# Side-chain replacements in a minibinder for a dihydrodipicolinate synthase family protein

The target is a dihydrodipicolinate synthase family protein from Eubacteriales.

Target sequence: MNTEFIKGIIVPILTPVDKNEVIDEGKMRKQVDFVIDGGFSGILAFGSNGEFYMTEEDEMMKALKIMLNHASGRVPVYMGIGAISTKKCIRIAKAAAAAGADGISVLQPMFLKPTEEELYLHFKRIADAVSDTPMLLYNNPG

Starting binder: DEEFLKRFAEEYPDFFVLDGYVYPPNDPNLSPEQRRAAILVASIYLLFLEDGTRSRRVAFDPDNPEDQPGFIVVARPYNR

In silico complex, binder last:
């Protein structure tokens, strides 16, 4: 697996919607253009827990494909996976890998602190399920 | 956290970390690259403010770093 592209500033983008709560494809594409024109090193979709939890899985995959198609290999596109059950994380991570995401970014589960063993098993199971896609652990400095 | 990362690195030595940062756009101490990042994030905000565009984020939280102007993430391999 080639990971040399994974470096630098990755810009977390928003998930704009129209008045019918449908994702605005044009504005998704414009955000990709902003990141590329700015010379940055990637795009993070659904990195915010609020945006992740407010978006259905099929909507996330549609948005991811729009960004991947528009970026057309010019910058990597990373898929954020929020703090949900390990089983749901695996399903979403597999779908993102199948759609062609350049990497997945996984948050720590839950506001309740898991044991170190529970946390280890959570990340291990996700990493093993999508072993051909780079995995990034999200560190939110407070 | 550090003990977990060391254990995880034994099995997955090439995993990456995403660190979140906030670069206030008017901070006089920003490097040129940091200032460009802050301006980019502000430009995305302005793109949406111009016509009242809504996003899936349902509430602004001033204590949430991800809601701050200039929030970006930086990728690094765990071992470097």

All structures and binding effects here are computed, and none has been tested experimentally.

1. Once p.Ile44Leu + p.Phe48Val is made, the binder is predicted to grip the target more tightly than the starting design does. In the binder's second helix, Leu44 trades target Leu14 for Phe34 while keeping Gln31. The smaller Val48 retains target Leu14 and Pro16 and makes a backbone hydrogen bond to Lys27. The pair may seat the helix better, and this variant becomes the running best.

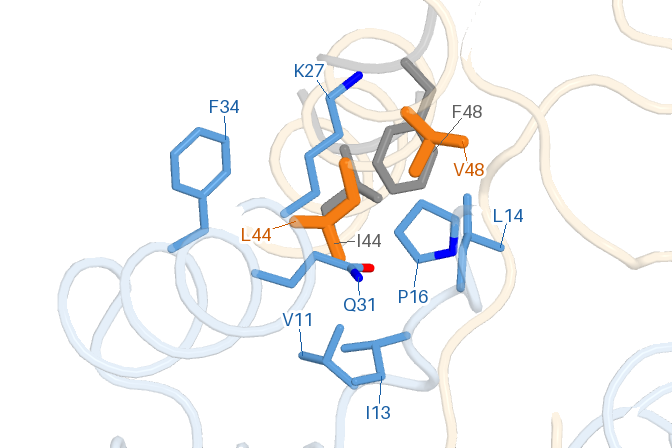
Replacements p.Ile44Leu + p.Phe48Val near target Leu14, Pro16, Lys27, Gln31 and Phe34, with old side chains gray, new ones orange and target residues blue. In every panel, a dashed line is a polar contact in that particular model; a bond that most other predictions lack is treated as absent in the text.

2. After p.Tyr12Phe + p.Ala75Val, the modeled binder holds on more loosely than the running best. Without its hydroxyl, binder loop residue 12 loses a hydrogen bond to target Asp128, and it also leaves Ala127. Val75, in the second strand, adds contact with target Ile10, apparently too little to compensate. Neither replacement is kept.

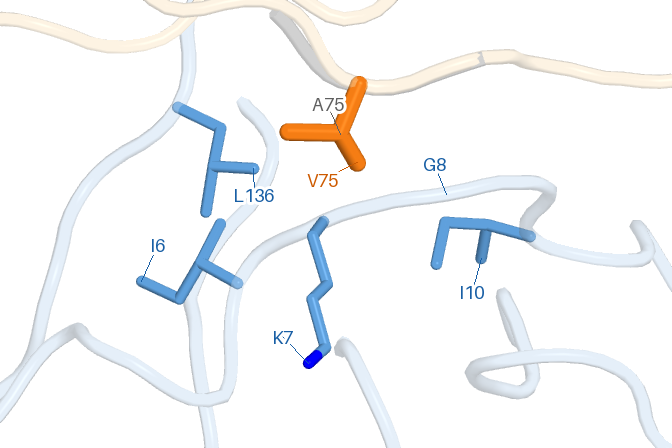
Replacement p.Ala75Val beside target Ile6, Lys7, Gly8 and Ile10.

3. The p.Asp1Met + p.Phe71Pro variant is predicted to bind less strongly than the running best and is dropped. At the binder's tip, Met1 reaches target Gln108 but gives up a backbone hydrogen bond to Glu116. In the second strand, Phe71 rests against target Pro12, Tyr138 and Pro141, whereas proline only grazes the first two. Proline also suits strands poorly, which may add to the cost.

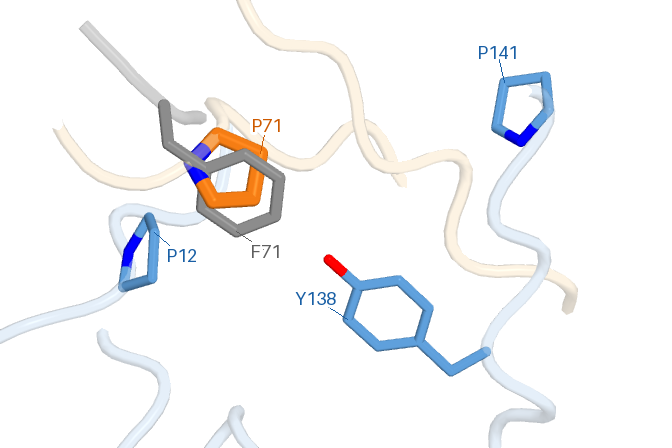
Replacement p.Phe71Pro beside target Pro12, Tyr138 and Pro141.

4. For p.Glu3Arg + p.Val48Ala, the computed change is a large decrease in binding, and the pair is discarded. Binder Glu3, in the first helix, only brushes target Glu116, while Val48 covers Leu14 and Pro16. Alanine may be too small for that nonpolar patch, but the variant has no reliable modeled placement to check this against.

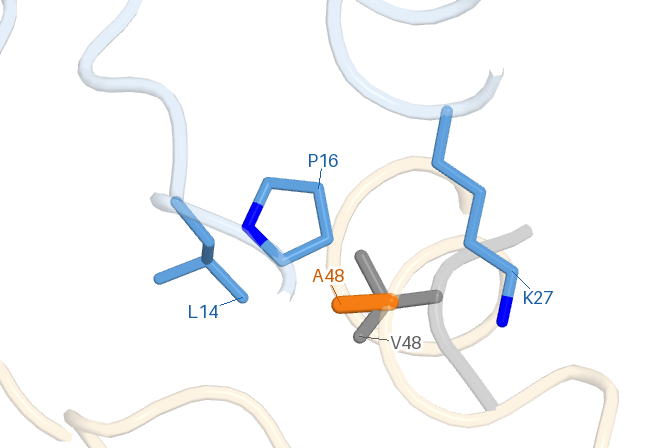
Replacement p.Val48Ala, with target Leu14, Pro16 and Lys27.

5. In the model, p.Glu11Lys + p.Phe16Met appears to compromise binding, so the running best stands. Glu11, in the binder's first helix, hydrogen-bonds to target Tyr120 and forms a salt bridge with Lys124. Lysine loses both bonds and brings a positive charge near another. Met16 preserves the first strand's contacts with target Thr3, Ile6 and Leu136, making the charge reversal the likelier cause.

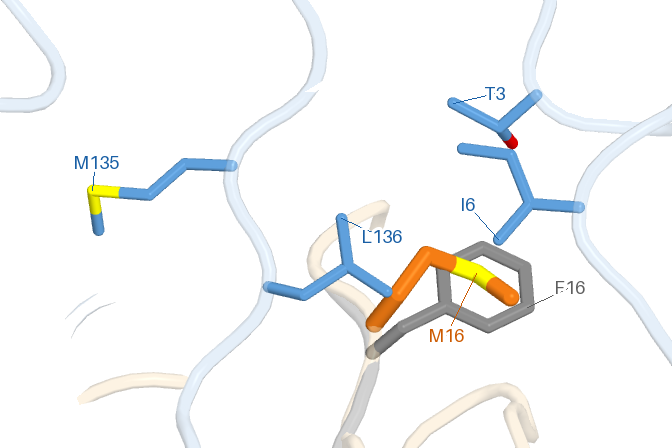
Replacement p.Phe16Met among target Thr3, Ile6, Met135 and Leu136.

6. With p.Leu18Phe + p.Tyr45Ala in place, the predicted grip is looser than that of the running best, which stays. In the binder's first strand, Phe18 keeps target Leu136 and Tyr138 and also reaches Ile10, Leu44, Tyr78 and Ser105. In the second helix, Ala45 nearly loses the contact tyrosine makes with target Leu14. That loss may outweigh the ring's extra reach, or the ring may crowd its site.

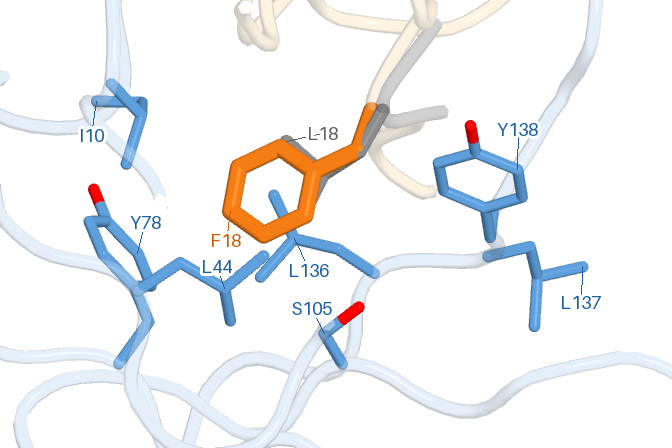
Replacement p.Leu18Phe among target Ile10, Leu44, Tyr78, Ser105, Leu136 and Tyr138.

7. After p.Asp19Tyr + p.Leu47Glu, the binder is expected to hold on more loosely than the running best, and neither is kept. Binder strand residue Asp19 hydrogen-bonds to target Asn139, and helix residue Leu47 lies against Lys30. Glutamate might seem a good partner for that lysine, but the variant cannot be placed with confidence, so its contacts and the cause remain uncertain.

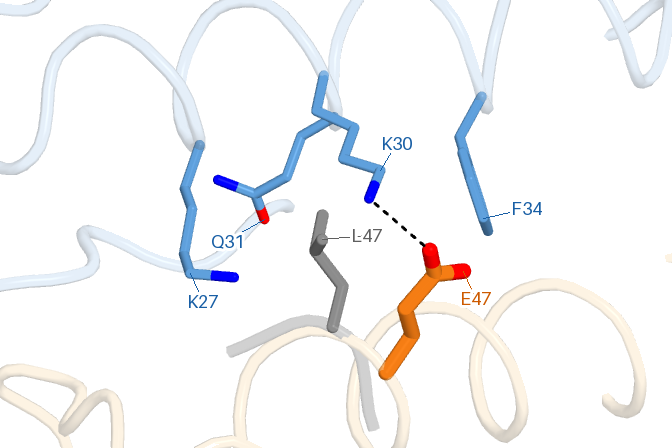
Replacement p.Leu47Glu, with target Lys27, Lys30, Gln31 and Phe34.

8. Predicted binding for p.Glu11Tyr + p.Glu33Leu is weaker than for the running best, and the variant is set aside. Binder Tyr11 hydrogen-bonds to target Asp128, but the Lys124 salt bridge disappears, as does binder Tyr12's own bond to Asp128. Leu33, in the second helix, adds target Phe40 to its Ile9 contact. As in variant 5, losing Glu11 is a plausible cost.

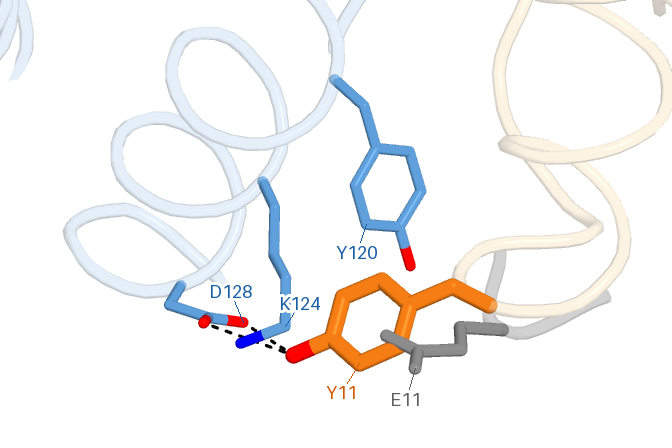
Replacement p.Glu11Tyr beside target Tyr120, Lys124 and Asp128.

9. The computed effect of p.Arg56Asn + p.Ile72Leu is a decrease in binding, leaving the running best unchanged. From a binder loop, Arg56 forms a salt bridge with target Glu59 and hydrogen-bonds to the backbones of Glu21 and Met54. The short, neutral asparagine gives these up and bonds to Thr55 instead, probably a poor exchange. Binder strand residue 72 touches target Ile9 either way.

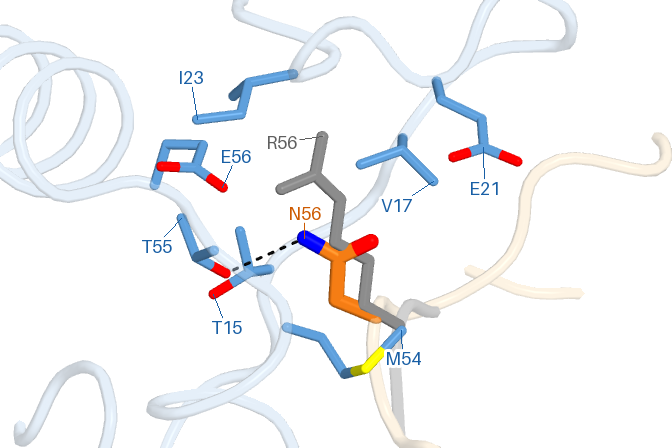
Replacement p.Arg56Asn near target Thr15, Val17, Glu21, Met54 and Thr55.

10. In the prediction, p.Phe8Leu + p.Val73Ala appears roughly neutral and is not carried forward. In the binder's first helix, Leu8 keeps target Phe123 but swaps Ala127 and Met135 for Tyr120 and Lys124. In the second strand, Ala73 keeps its backbone pairing with target Ile10 but loses Pro12 and Tyr138. New contacts from binder Phe4 and Leu5 to target Leu137 may offset the losses.

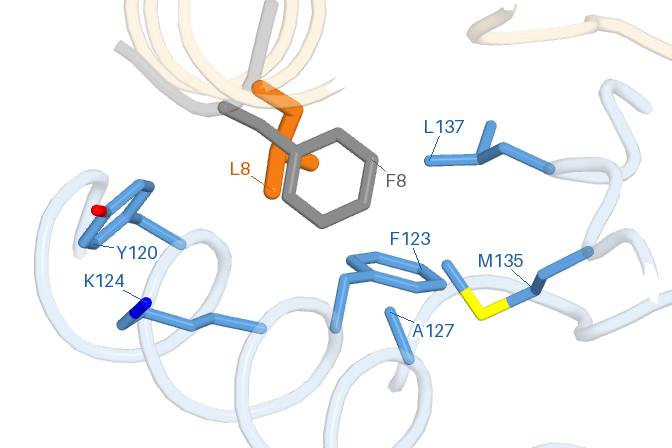
Replacement p.Phe8Leu near target Tyr120, Phe123, Lys124, Ala127 and Met135.

11. Once p.Phe4Val + p.Ser43Lys is made, the binder is predicted to grip far more tightly, and this variant becomes the running best. In the first helix, Val4 meets target Glu116, Leu119, Tyr120 and Phe123 just as phenylalanine does, with less bulk. In the second, Lys43 loses serine's contact with target Phe34 and finds no lasting partner. Binder Phe16 gains backbone pairing with target Met135, but the contacts do not explain so large a gain.

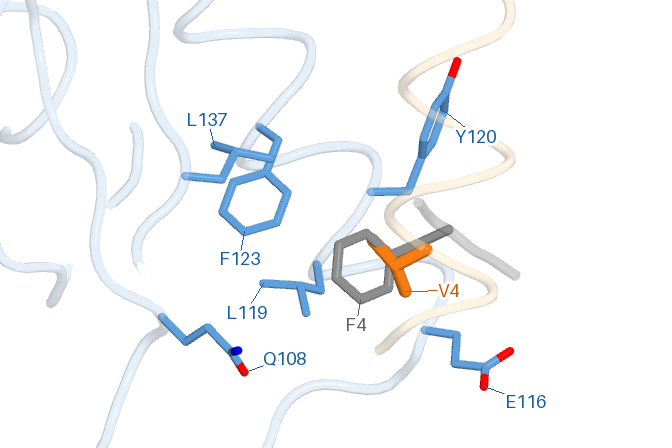
Replacement p.Phe4Val against target Glu116, Leu119, Tyr120 and Phe123.

12. After p.Ser55Asp + p.Val73Ala, the modeled hold is looser than that of the new running best, so both are dropped. Binder loop residue Ser55 hydrogen-bonds to target Glu51 and the Thr15 backbone. Aspartate loses both bonds and sets a negative charge beside Glu51, which probably repels it. Binder Ala73 also lets go of target Leu44 and Tyr138.

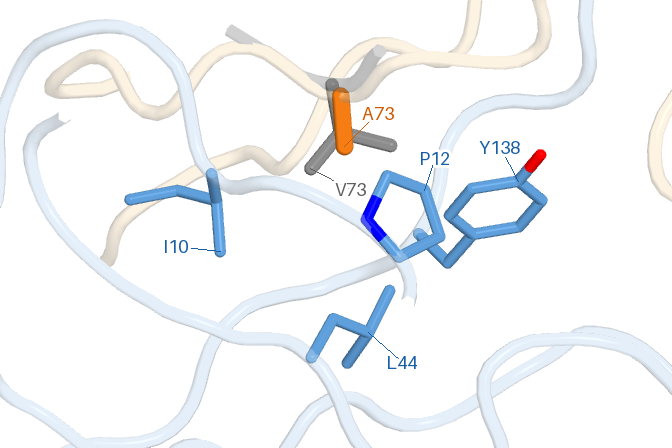
Replacement p.Val73Ala near target Ile10, Pro12, Leu44 and Tyr138.

13. The p.Gly20Val + p.Ser55Asp variant is expected to bind less strongly than the running best and is not kept. Val20 touches target Tyr138 but loses glycine's backbone pairing with Asn139, perhaps because the binder's first strand has little room here. Binder Asp55 again lacks serine's hydrogen bonds, this time making no persistent contact. Either change could be responsible.

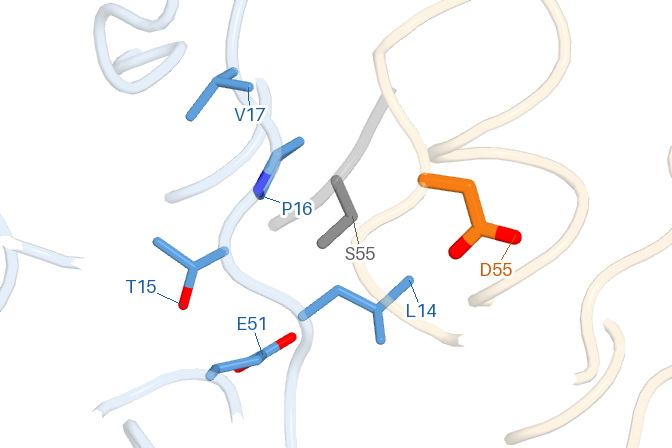
Replacement p.Ser55Asp near target Thr15 and Glu51.

14. For p.Glu3Arg + p.Lys6Arg, the calculation shows essentially no change in binding, and the running best stays. In the binder's first helix, Arg3 gains a salt bridge to target Glu116, with no evident net benefit. Residue 6 has no stable partner before or after. This tolerance of Arg3 points toward p.Val48Ala as the trouble in variant 4, though the backgrounds differ.

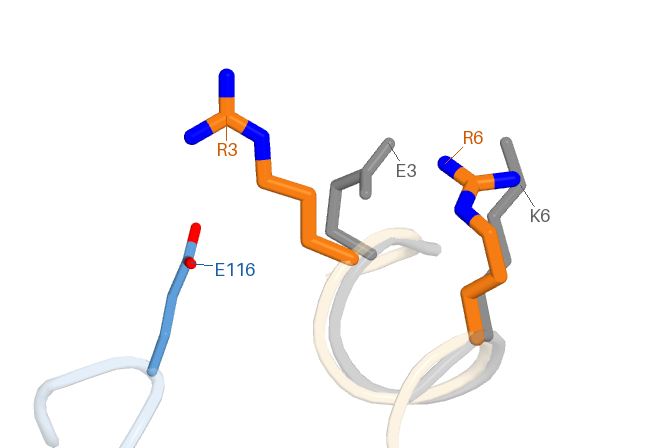
Replacements p.Glu3Arg + p.Lys6Arg, with target Glu116.

15. According to the model, p.Tyr12Phe + p.Val73Ala appears to compromise binding severely, and it is discarded. Binder Phe12 cannot hydrogen-bond to target Asp128, and Ala73 keeps only its backbone pairing with Ile10, shedding its side-chain contacts with Ile10, Leu44 and Tyr138. Together with variant 2, this suggests the Tyr12 hydroxyl matters, although neither tests it alone.

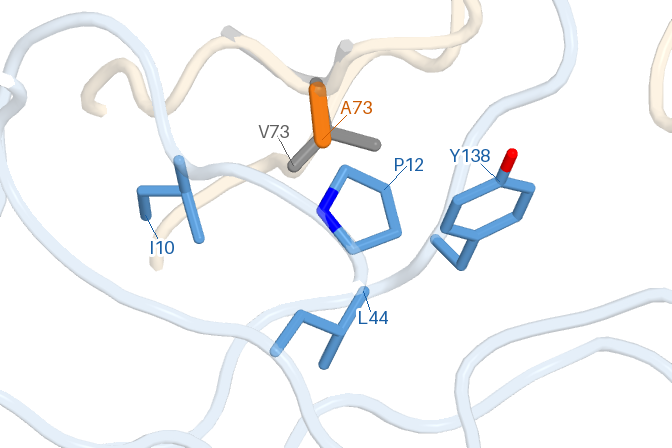
Replacement p.Val73Ala, with target Ile10, Leu44 and Tyr138.

16. Once p.Leu18Gly + p.Ile72Leu is made, the predicted grip is far looser than that of the running best, and neither is kept. Binder Gly18 still pairs with the backbones of target Leu137 and Asn139 but has no side chain to cover Leu136 and Tyr138. Binder Leu72 now only skims target Ile9. Backbone pairing without nonpolar cover seems insufficient.

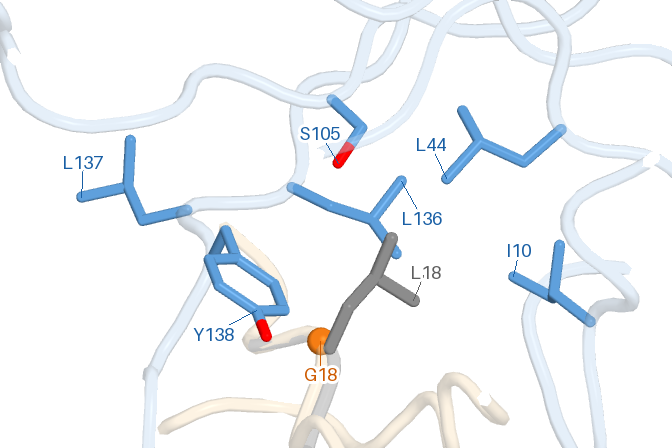
Replacement p.Leu18Gly near target Leu136, Leu137 and Tyr138.

The best design overall is variant 11, carrying p.Phe4Val + p.Ser43Lys + p.Ile44Leu + p.Phe48Val. Its interface is modeled with confidence, and it is predicted to bind far more strongly than the starting design.

Final binder: DEEVLKRFAEEYPDFFVLDGYVYPPNDPNLSPEQRRAAILVAKLYLLVLEDGTRSRRVAFDPDNPEDQPGFIVVARPYNR

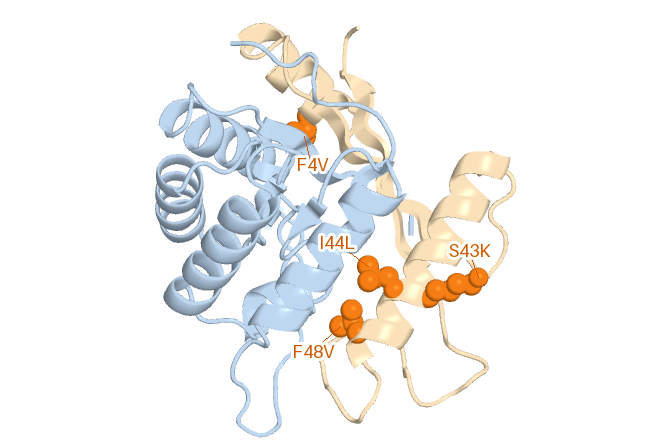
The final complex, with the target pale blue, the binder pale orange and side chains that differ from the start as orange spheres.

The predictions favor a binder that pairs its strands with the target's backbone and covers nearby nonpolar surfaces. Binder Phe16, Leu18 and Gly20 run along target Met135 to Asn139, while Val73 and Ala75 pair with Ile10 and Gly8. Leucine at 18 and valine at 73 supply nonpolar cover around target Tyr138. In the binder's helices, moderate aliphatic side chains are favored: Val4 against target Leu119 and Phe123, Leu44 against Phe34, and Val48 over Leu14 and Pro16. Lys43 belongs to the best design without a clear interface role.

The favored polar groups each have a partner: binder Glu11 with target Lys124, Tyr12 with Asp128, Ser55 with Glu51, and Arg56 with Glu59. Because replacements come in pairs, individual effects remain inferences. Still, the models argue against placing like charges near target Lys124 or Glu51, removing the Tyr12 hydroxyl, disturbing the binder's strands with Pro71 or Val20, and stripping its side chains back at 18, 45 or 48.